Variants of an antibody Fv against Kluyveromyces lactis SWC7

The target was SWR1-complex protein 7 (SWC7): MSTQNDSIALLLLQITLYHQQELAHADSSLSLDELLVEPIVDNTVVEKFTSHSMVQIYAPELAPLNIRSIKGLISDLFTNTNIQEPKNLITLANHYYSERLNYLQEEKIPELIQQMKDEYRKLAE

The starting antibody Fv was: VH: EVQLVESGGGLVQPGGSLRLSCAASGFTFSSYNMNWVRQAPGKGLEWVSYISTDSDYIYYADSVKGRFTISRDNAKNSLSLQMNSLRDEDTAVYYCARDSTKVTGWLQEWYGMDVWGQGTTVTVSS VL: DIQMTQSPSSVSASVGDRVTITCRASQGIRSWLAWYQQKPGKAPKFLIYKASSLQSGVPSRFSGSGSGTDFTLTISSLQPEDFATYYCQQNHIYPITFGGGTKVEIK

Here is the predicted structure of the unmutated complex.
């Protein structure tokens, strides 16, 4: 099942990406360039993701997922994310990062600014 | 100031055990990967072990695998090295060293070891 | 494992001399090489990372170059405080490995 939140998708991509770096750093037969396109997903990725506080708090339905299901989520990110660049963990991470920034810039920050203006008006009364 | 201070060295017989500690101060310890590096008398530097910030990635030199255990306690700003089944060739000054990394885009780059302690001496002798 | 070979094992030089130390990796490490300075009885000091980038606080007379398998550390004008042993270290793949060291002695 695809992640329900751009931040959760970014978390999974970030955990997976860092894991590939560690694997390539530990084993000279592994190419990081190849791993970015076809990542190795093992229990380290699964445990780091499912135990993460963001998952526990904001996507608790993902916390009990096993390795097969987490591999499926990553495959879904590759298949279903619509970007023009060649897909790899970096270009996918850039996409979800940009979506999060756009949400913050266009919706959340203006909302918070208005709330702060409202609170300042109350304090001046 | 940034500091690392090792302790726990001493004289031990072959087959014995020691636990080294490294106390960190002056920086956010939990944000840095850490290493142990040793130097036998009159010899060069030998990397011993590495631990990531969250303890999820741990690596050992072949010469110490199965005998040494690296660990960290981020709440106490402390790095440890449990050394079991000690041998004469483990005699060395042991340094704790802070890993220097930088994130570029989404990738971490490991640069080397930018902060070192003064070392603690381990002597394995019958 | 990547073996790091330093040469020379020692060098005698006078204050003001240009000193060049070489480091060769047994296989390609791109630019993932660091240099350290160690004085007797002291911990190593981080000098250079990523083959050629100077660590903050290191004098500009130190410079590094190279990529792939062949690397150099150059001290452009040797000072009395540069008497030390210098180590290279590859950071490309575990296990982390150091060169055997080059002792720089003042004539």
């Amino acid at each position: 099942m695809s992640t329900q939140n751009d931040s959760i998708a970014l978390l999974l991509l970030q955990i997976t990406l860092y894991h590939q770096q560690e694997l390539a750093h530990a084993d000279s037969s592994l190419s990081l360039d190849e791993l970015l396109v076809e990542p190795i997903v093992d229990n380290t990725v699964v445990e780091k993701f499912t135990s993460h506080s963001m998952v526990q708090i904001y996507a608790p339905e993902l916390a009990p997922l096993n390795i097969r299901s987490i591999k499926g989520l990553i495959s879904d990110l590759f298949t279903n994310t619509n970007i023009q660049e060649p897909k790899n963990l970096i270009t996918l991470a850039n996409h979800y990062y940009s979506e999060r920034l756009n949400y913050l810039q266009e919706e959340k920050i203006p909302e918070l600014i208005q709330q702060m203006k409202d609170e300042y008006r109350k304090l001046a009364e | 100031e940034v500091q690392l201070v090792e302790s726990g060295g001493g004289l031990v017989q072959p087959g014995g055990s020691l636990r080294l500690s490294c106390a960190a101060s002056g920086f956010t310890f939990s944000s840095y990967n850490m290493n142990w590096v040793r130097q036998a008398p009159g010899k060069g530097l030998e990397w011993v072990s590495y631990i990531s910030t969250d303890s999820d990635y741990i690596y050992y030199a072949d010469s110490v695998k199965g005998r040494f255990t690296i660990s960290r306690d981020n709440a106490k700003n402390s790095l440890s090295l449990q050394m079991n089944s000690l041998r004469d060739e483990d005699t060395a000054v042991y340094y704790c060293a802070r890993d220097s990394t930088k994130v570029t885009g989404w990738l971490q780059e490991w640069y080397g070891m930018d902060v070192w302690g003064q070392g603690t001496t381990v002597t394995v002798s019958s | 494992d990547i073996q790091m070979t330093q040469s020379p094992s020692s060098v005698s030089a006078s204050v003001g001399d240009r000193v060049t130390i070489t480091c060769r990796a047994s296989q390609g490490i791109r630019s993932w090489l660091a240099w350290y300075q160690q004085k007797p009885g002291k911990a190593p000091k981080f000098l250079i990372y990523k083959a050629s980038s100077l660590q903050s606080g290191v004098p500009s007379r130190f410079s590094g170059s190279g990529s792939g398998t062949d690397f150099t550390l150059t001290i452009s004008s040797l000072q009395p405080e540069d008497f030390a042993t210098y180590y290279c270290q590859q950071n490309h793949i575990y296990p982390i490995t150091f060169g055997g060291g080059t002792k720089v002695e003042i004539k």

The site was mostly helical. The heavy chain faced the target's Leu10 to Ala26 stretch, along with Thr44, Lys48 and Ile90 to Tyr97, while the light chain met the target's His25 to Ser28. Numbering here is sequential along each chain. Every structure and every effect on binding came from computation, not experiment. Each trial was compared with the baseline, the best design up to that point.

The first trial was light-chain Asn91Asp, in CDR-L3, where the asparagine's backbone hydrogen-bonded to the target's His25. The variant was predicted to bind worse. That bond survived, but heavy-chain Leu107 lost its contacts with the target's Gln21 and Ile90, so the new charge may have unsettled the neighboring CDR-H3 loop.

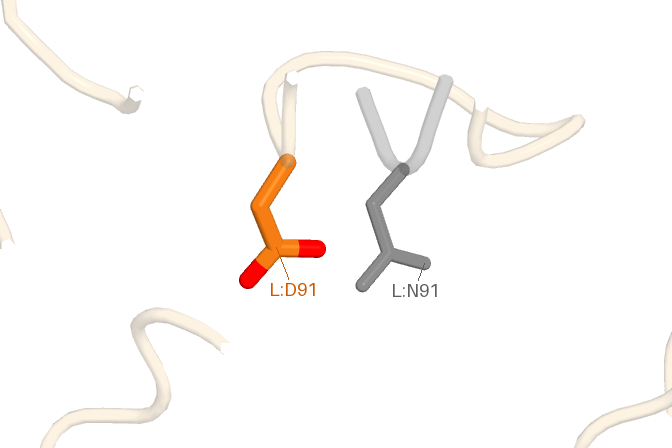
Light-chain Asn91Asp, with the old side chain gray and the new one orange; target residues, blue in close-ups, are too distant to appear here. Each close-up shows one of several predicted models, with close polar atoms joined by dashes; some don't hold up in repeat predictions, and the text doesn't count them.

Light-chain Asn91Thr replaced the same asparagine. The bottom line was no real change in predicted binding, and the baseline stayed. Threonine only grazed the target's His25, suggesting that the backbone bond was dispensable.

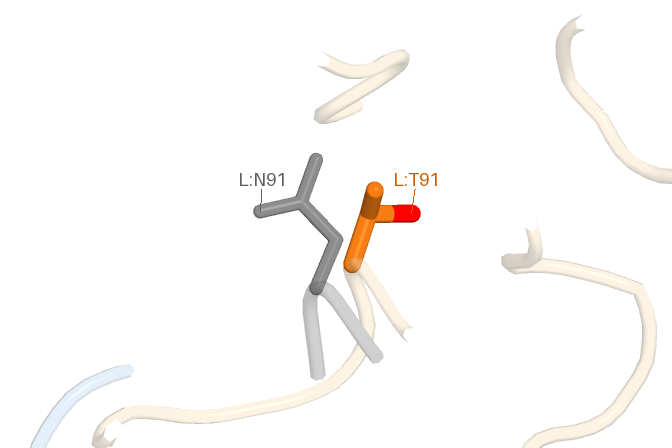
Light-chain Asn91Thr, with no target residue near enough to be drawn.

Heavy-chain Gln108Leu altered a CDR-H3 residue that lay against the target's Tyr18 and bonded through its backbone to Gln21. In the model this looked like a better binder, and it became the baseline. Leucine kept both contacts and added packing against the target's Gln21. A nonpolar side chain probably suited the aromatic ring and neighboring methylene groups better than an amide did.

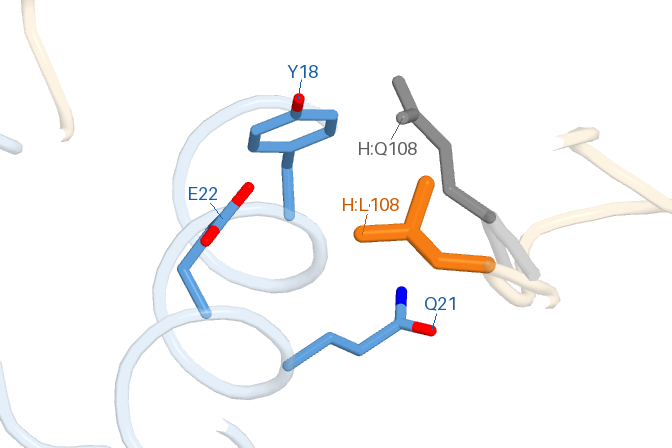
Heavy-chain Gln108Leu beside the target's Tyr18, Gln21 and Glu22.

Light-chain Ile93Gln replaced a CDR-L3 side chain resting on the target's His25, Asp27 and Ser28. With this mutation, predicted binding stayed about level, and it was not kept. Glutamine merely brushed the target's His25 and Ser28, so isoleucine's packing apparently contributed little.

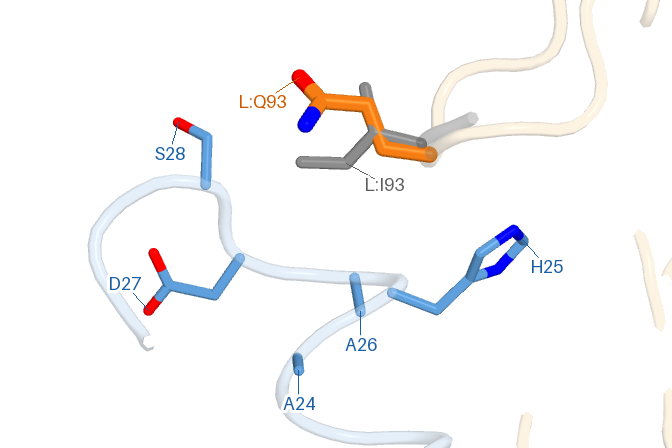
Light-chain Ile93Gln beside the target's Ala24 through Ser28.

Next came heavy-chain Trp106Tyr, in CDR-H3. The tryptophan touched the target's Leu10, Gln14, Leu17, Ala93 and Tyr97, and hydrogen-bonded to Asn94 and, through its backbone, to Gln21. Binding dropped sharply, according to the model. Tyrosine gained a bond to the backbone of the target's Ala93, but lost Leu10, Tyr97 and the bond to Asn94. One ring probably could not span the largely hydrophobic patch that the indole had covered.

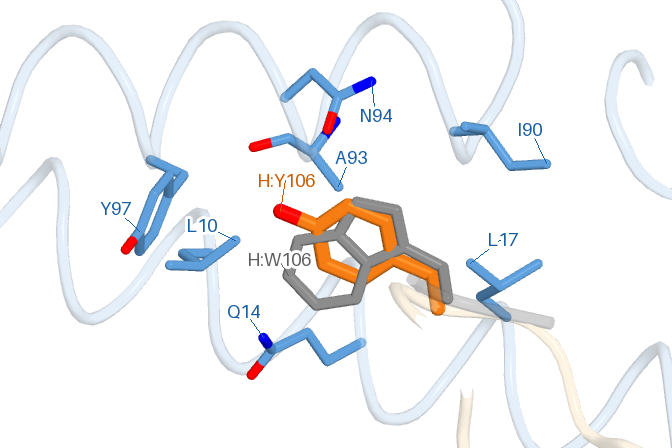
Heavy-chain Trp106Tyr among the target's Leu10, Gln14, Leu17, Ala93, Asn94 and Tyr97.

Light-chain Ile93Val trimmed one carbon from the side chain lying against the target's His25, Asp27 and Ser28. The variant was predicted to bind about as well, leaving the baseline unchanged. Valine held the target's His25 and Ser28 and gave up Asp27, again suggesting a tolerant position.

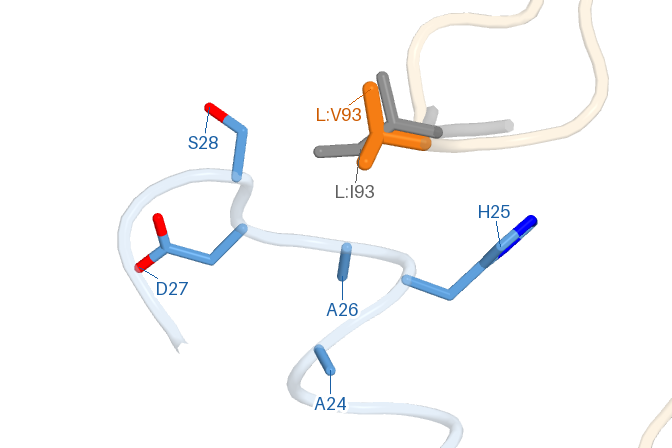
Light-chain Ile93Val beside the target's Ala24 through Ser28.

Light-chain Ile93Arg put a long, positively charged side chain in place of that same isoleucine. The upshot was slightly improved predicted binding, and arginine joined the baseline. It lay against the target's Ser28 and hydrogen-bonded to the backbone of Ala24. That bond, which neither glutamine nor valine made, may explain the small gain; no salt bridge to the target's Asp27 appeared.

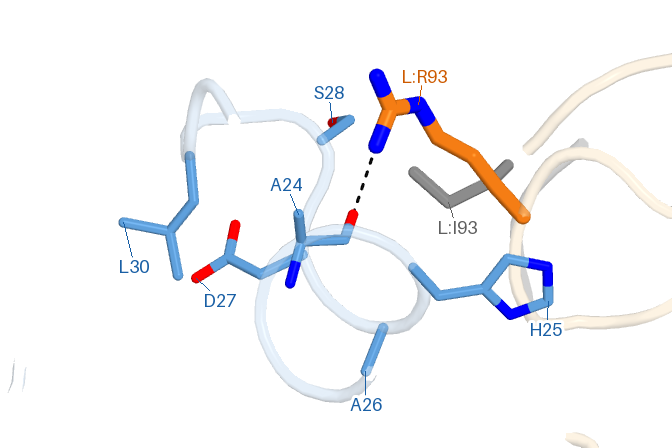
Light-chain Ile93Arg beside the target's Ala24 through Ser28 and Leu30.

The next trial paired heavy-chain Ser52Leu, in CDR-H2, with light-chain His92Arg, in CDR-L3. The serine had no consistent target contact, while the histidine's backbone bonded to the target's His25. In the model the pair looked like a worse binder than the baseline. Leucine scarcely reached the target's Glu22, arginine only grazed His25, and heavy-chain Asp54 and Asp56 lost their salt bridges to the target's Lys48. The bulkier leucine may have shifted CDR-H2, but neither mutation was tested alone.

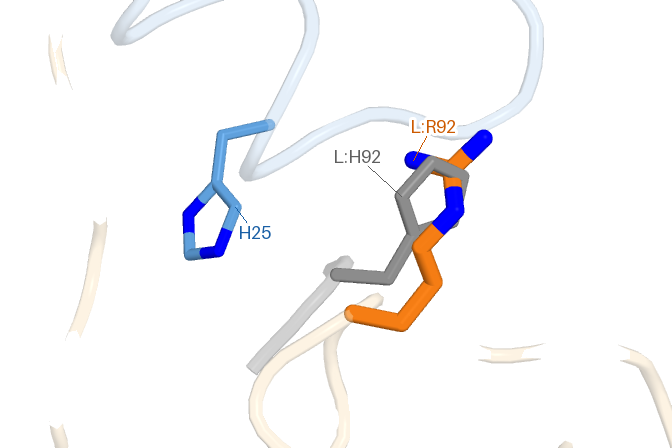
Light-chain His92Arg beside the target's His25.

Heavy-chain Ser52Asp was then combined with heavy-chain Trp110Ser, changing the same serine and a CDR-H3 tryptophan that leaned on the target's His25. With both mutations, predicted binding went down steeply. Aspartate bonded to the target's Tyr18, but the new serine made no lasting contact, and heavy-chain Trp106 lost its hold on the target's Leu17 and Gln21. Removing the large ring plausibly deprived CDR-H3 of support, although the added charge could share the blame.

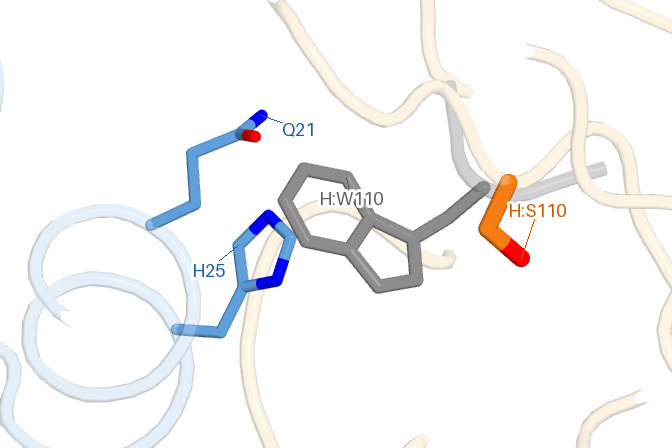
Heavy-chain Trp110Ser beside the target's Gln21 and His25.

Heavy-chain Trp106Ser removed the indole that reached across the target's Leu10, Gln14, Leu17, Ala93 and Tyr97. The variant was predicted to bind far worse. Of those five partners serine retained only Ala93, though it made several hydrogen bonds with the target's Asn94. As with tyrosine, polar bonds apparently could not make up for broad hydrophobic coverage.

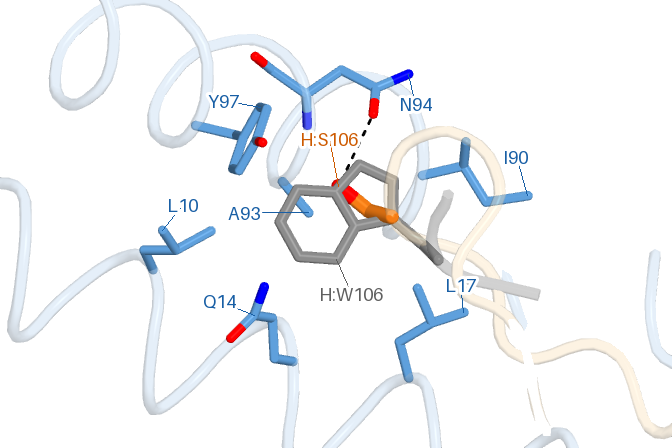
Heavy-chain Trp106Ser among the target's Leu10, Gln14, Leu17, Ala93, Asn94 and Tyr97.

Another trial joined heavy-chain Ser52Asn to light-chain Ile96Tyr, in CDR-L3. The serine still had no regular partner, and the isoleucine only skimmed the target's His25. The net result was improved predicted binding, and both mutations entered the baseline. Tyrosine packed against the target's His25 and hydrogen-bonded to it, asparagine just brushed the target's Tyr18, and light-chain Tyr94 gained a bond to the target's Glu22. The contacts pointed toward the new tyrosine, but the two contributions could not be separated.

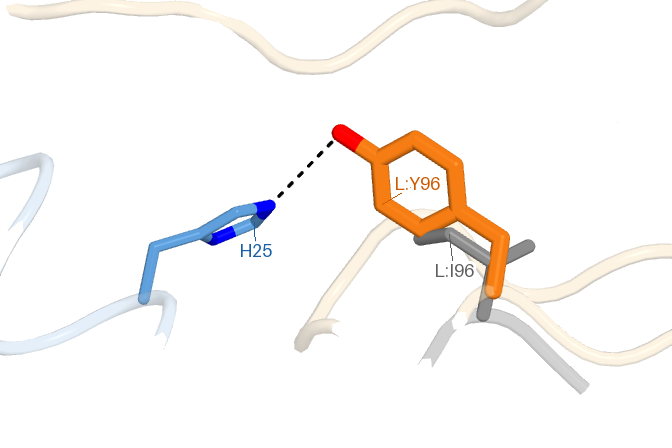
Light-chain Ile96Tyr beside the target's His25.

Heavy-chain Leu108Asp placed a carboxylate where leucine had nestled against the target's Tyr18 and Gln21. In the model it looked like a weaker binder than the baseline. Aspartate kept the contact with the target's Tyr18 and the backbone bond to Gln21, but no longer packed against Gln21. Together with the earlier comparison to glutamine, this suggested a preference for a nonpolar side chain.

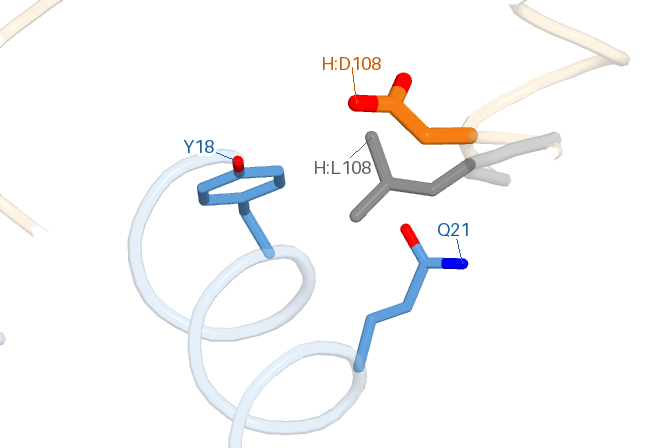
Heavy-chain Leu108Asp beside the target's Tyr18 and Gln21.

Heavy-chain Tyr57Asn changed a CDR-H2 residue that lay across the target's Tyr18, His19, Glu22 and Thr44 and hydrogen-bonded to His19. Binding fell, by the model's estimate. Asparagine managed only a glancing contact with the target's Glu22, probably because it was too short to cover that surface.

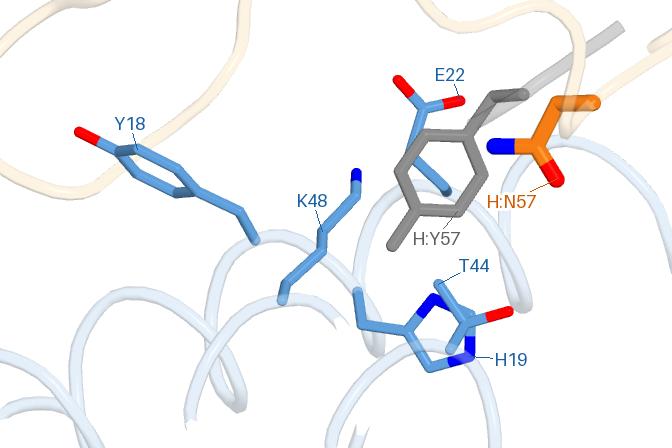
Heavy-chain Tyr57Asn among the target's Tyr18, His19, Glu22, Thr44 and Lys48.

Light-chain Tyr94Ser replaced a CDR-L3 residue that covered the target's His25 and Ala26, hydrogen-bonded to Glu22, and shared a backbone-to-backbone bond with His25. With serine there, predicted binding went down. Only the backbone bond remained, implying that the ring and its hydroxyl had been doing useful work.

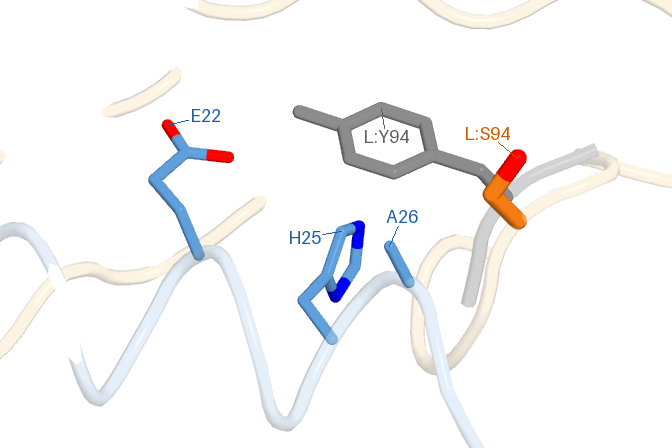
Light-chain Tyr94Ser beside the target's Glu22, His25 and Ala26.

The best design overall carried heavy-chain Ser52Asn and Gln108Leu with light-chain Ile93Arg and Ile96Tyr. It was predicted to bind far better than the start, and its interface was modelled with confidence.

Its sequence was: VH: EVQLVESGGGLVQPGGSLRLSCAASGFTFSSYNMNWVRQAPGKGLEWVSYINTDSDYIYYADSVKGRFTISRDNAKNSLSLQMNSLRDEDTAVYYCARDSTKVTGWLLEWYGMDVWGQGTTVTVSS VL: DIQMTQSPSSVSASVGDRVTITCRASQGIRSWLAWYQQKPGKAPKFLIYKASSLQSGVPSRFSGSGSGTDFTLTISSLQPEDFATYYCQQNHRYPYTFGGGTKVEIK

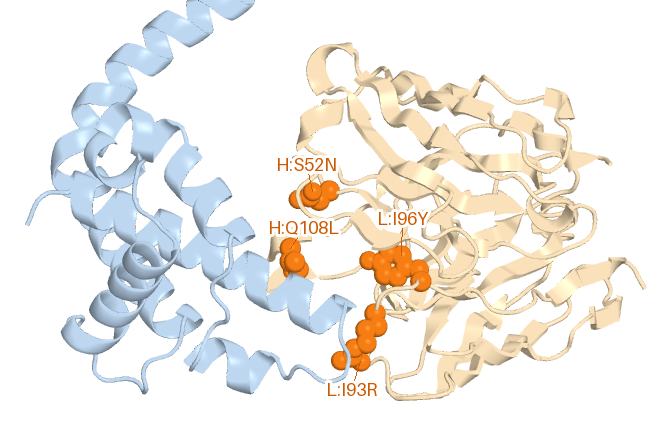
The whole final complex, with the target pale blue, the binder pale orange and the side chains that differ from the start as orange spheres.

So what did this target want from a binder? On the heavy chain, the predictions favored tryptophan at 106 to span the patch around the target's Leu10, Leu17 and Tyr97, leucine at 108 against the target's Tyr18 and Gln21, and tyrosine at 57 across the target's Tyr18, His19 and Glu22. Less directly, they supported keeping heavy-chain Trp110 on the target's His25, and heavy-chain Asp54 and Asp56 paired with the target's Lys48.

On the light chain, they favored aromatic side chains around the target's His25: tyrosine at 94, and tyrosine at 96 as tested alongside heavy-chain Asn52. Light-chain position 93 was permissive, with a slight edge for arginine. The predictions argued against aspartate at light-chain 91 or heavy-chain 108, and above all against shrinking the large aromatic residues, even when the replacement offered new hydrogen bonds.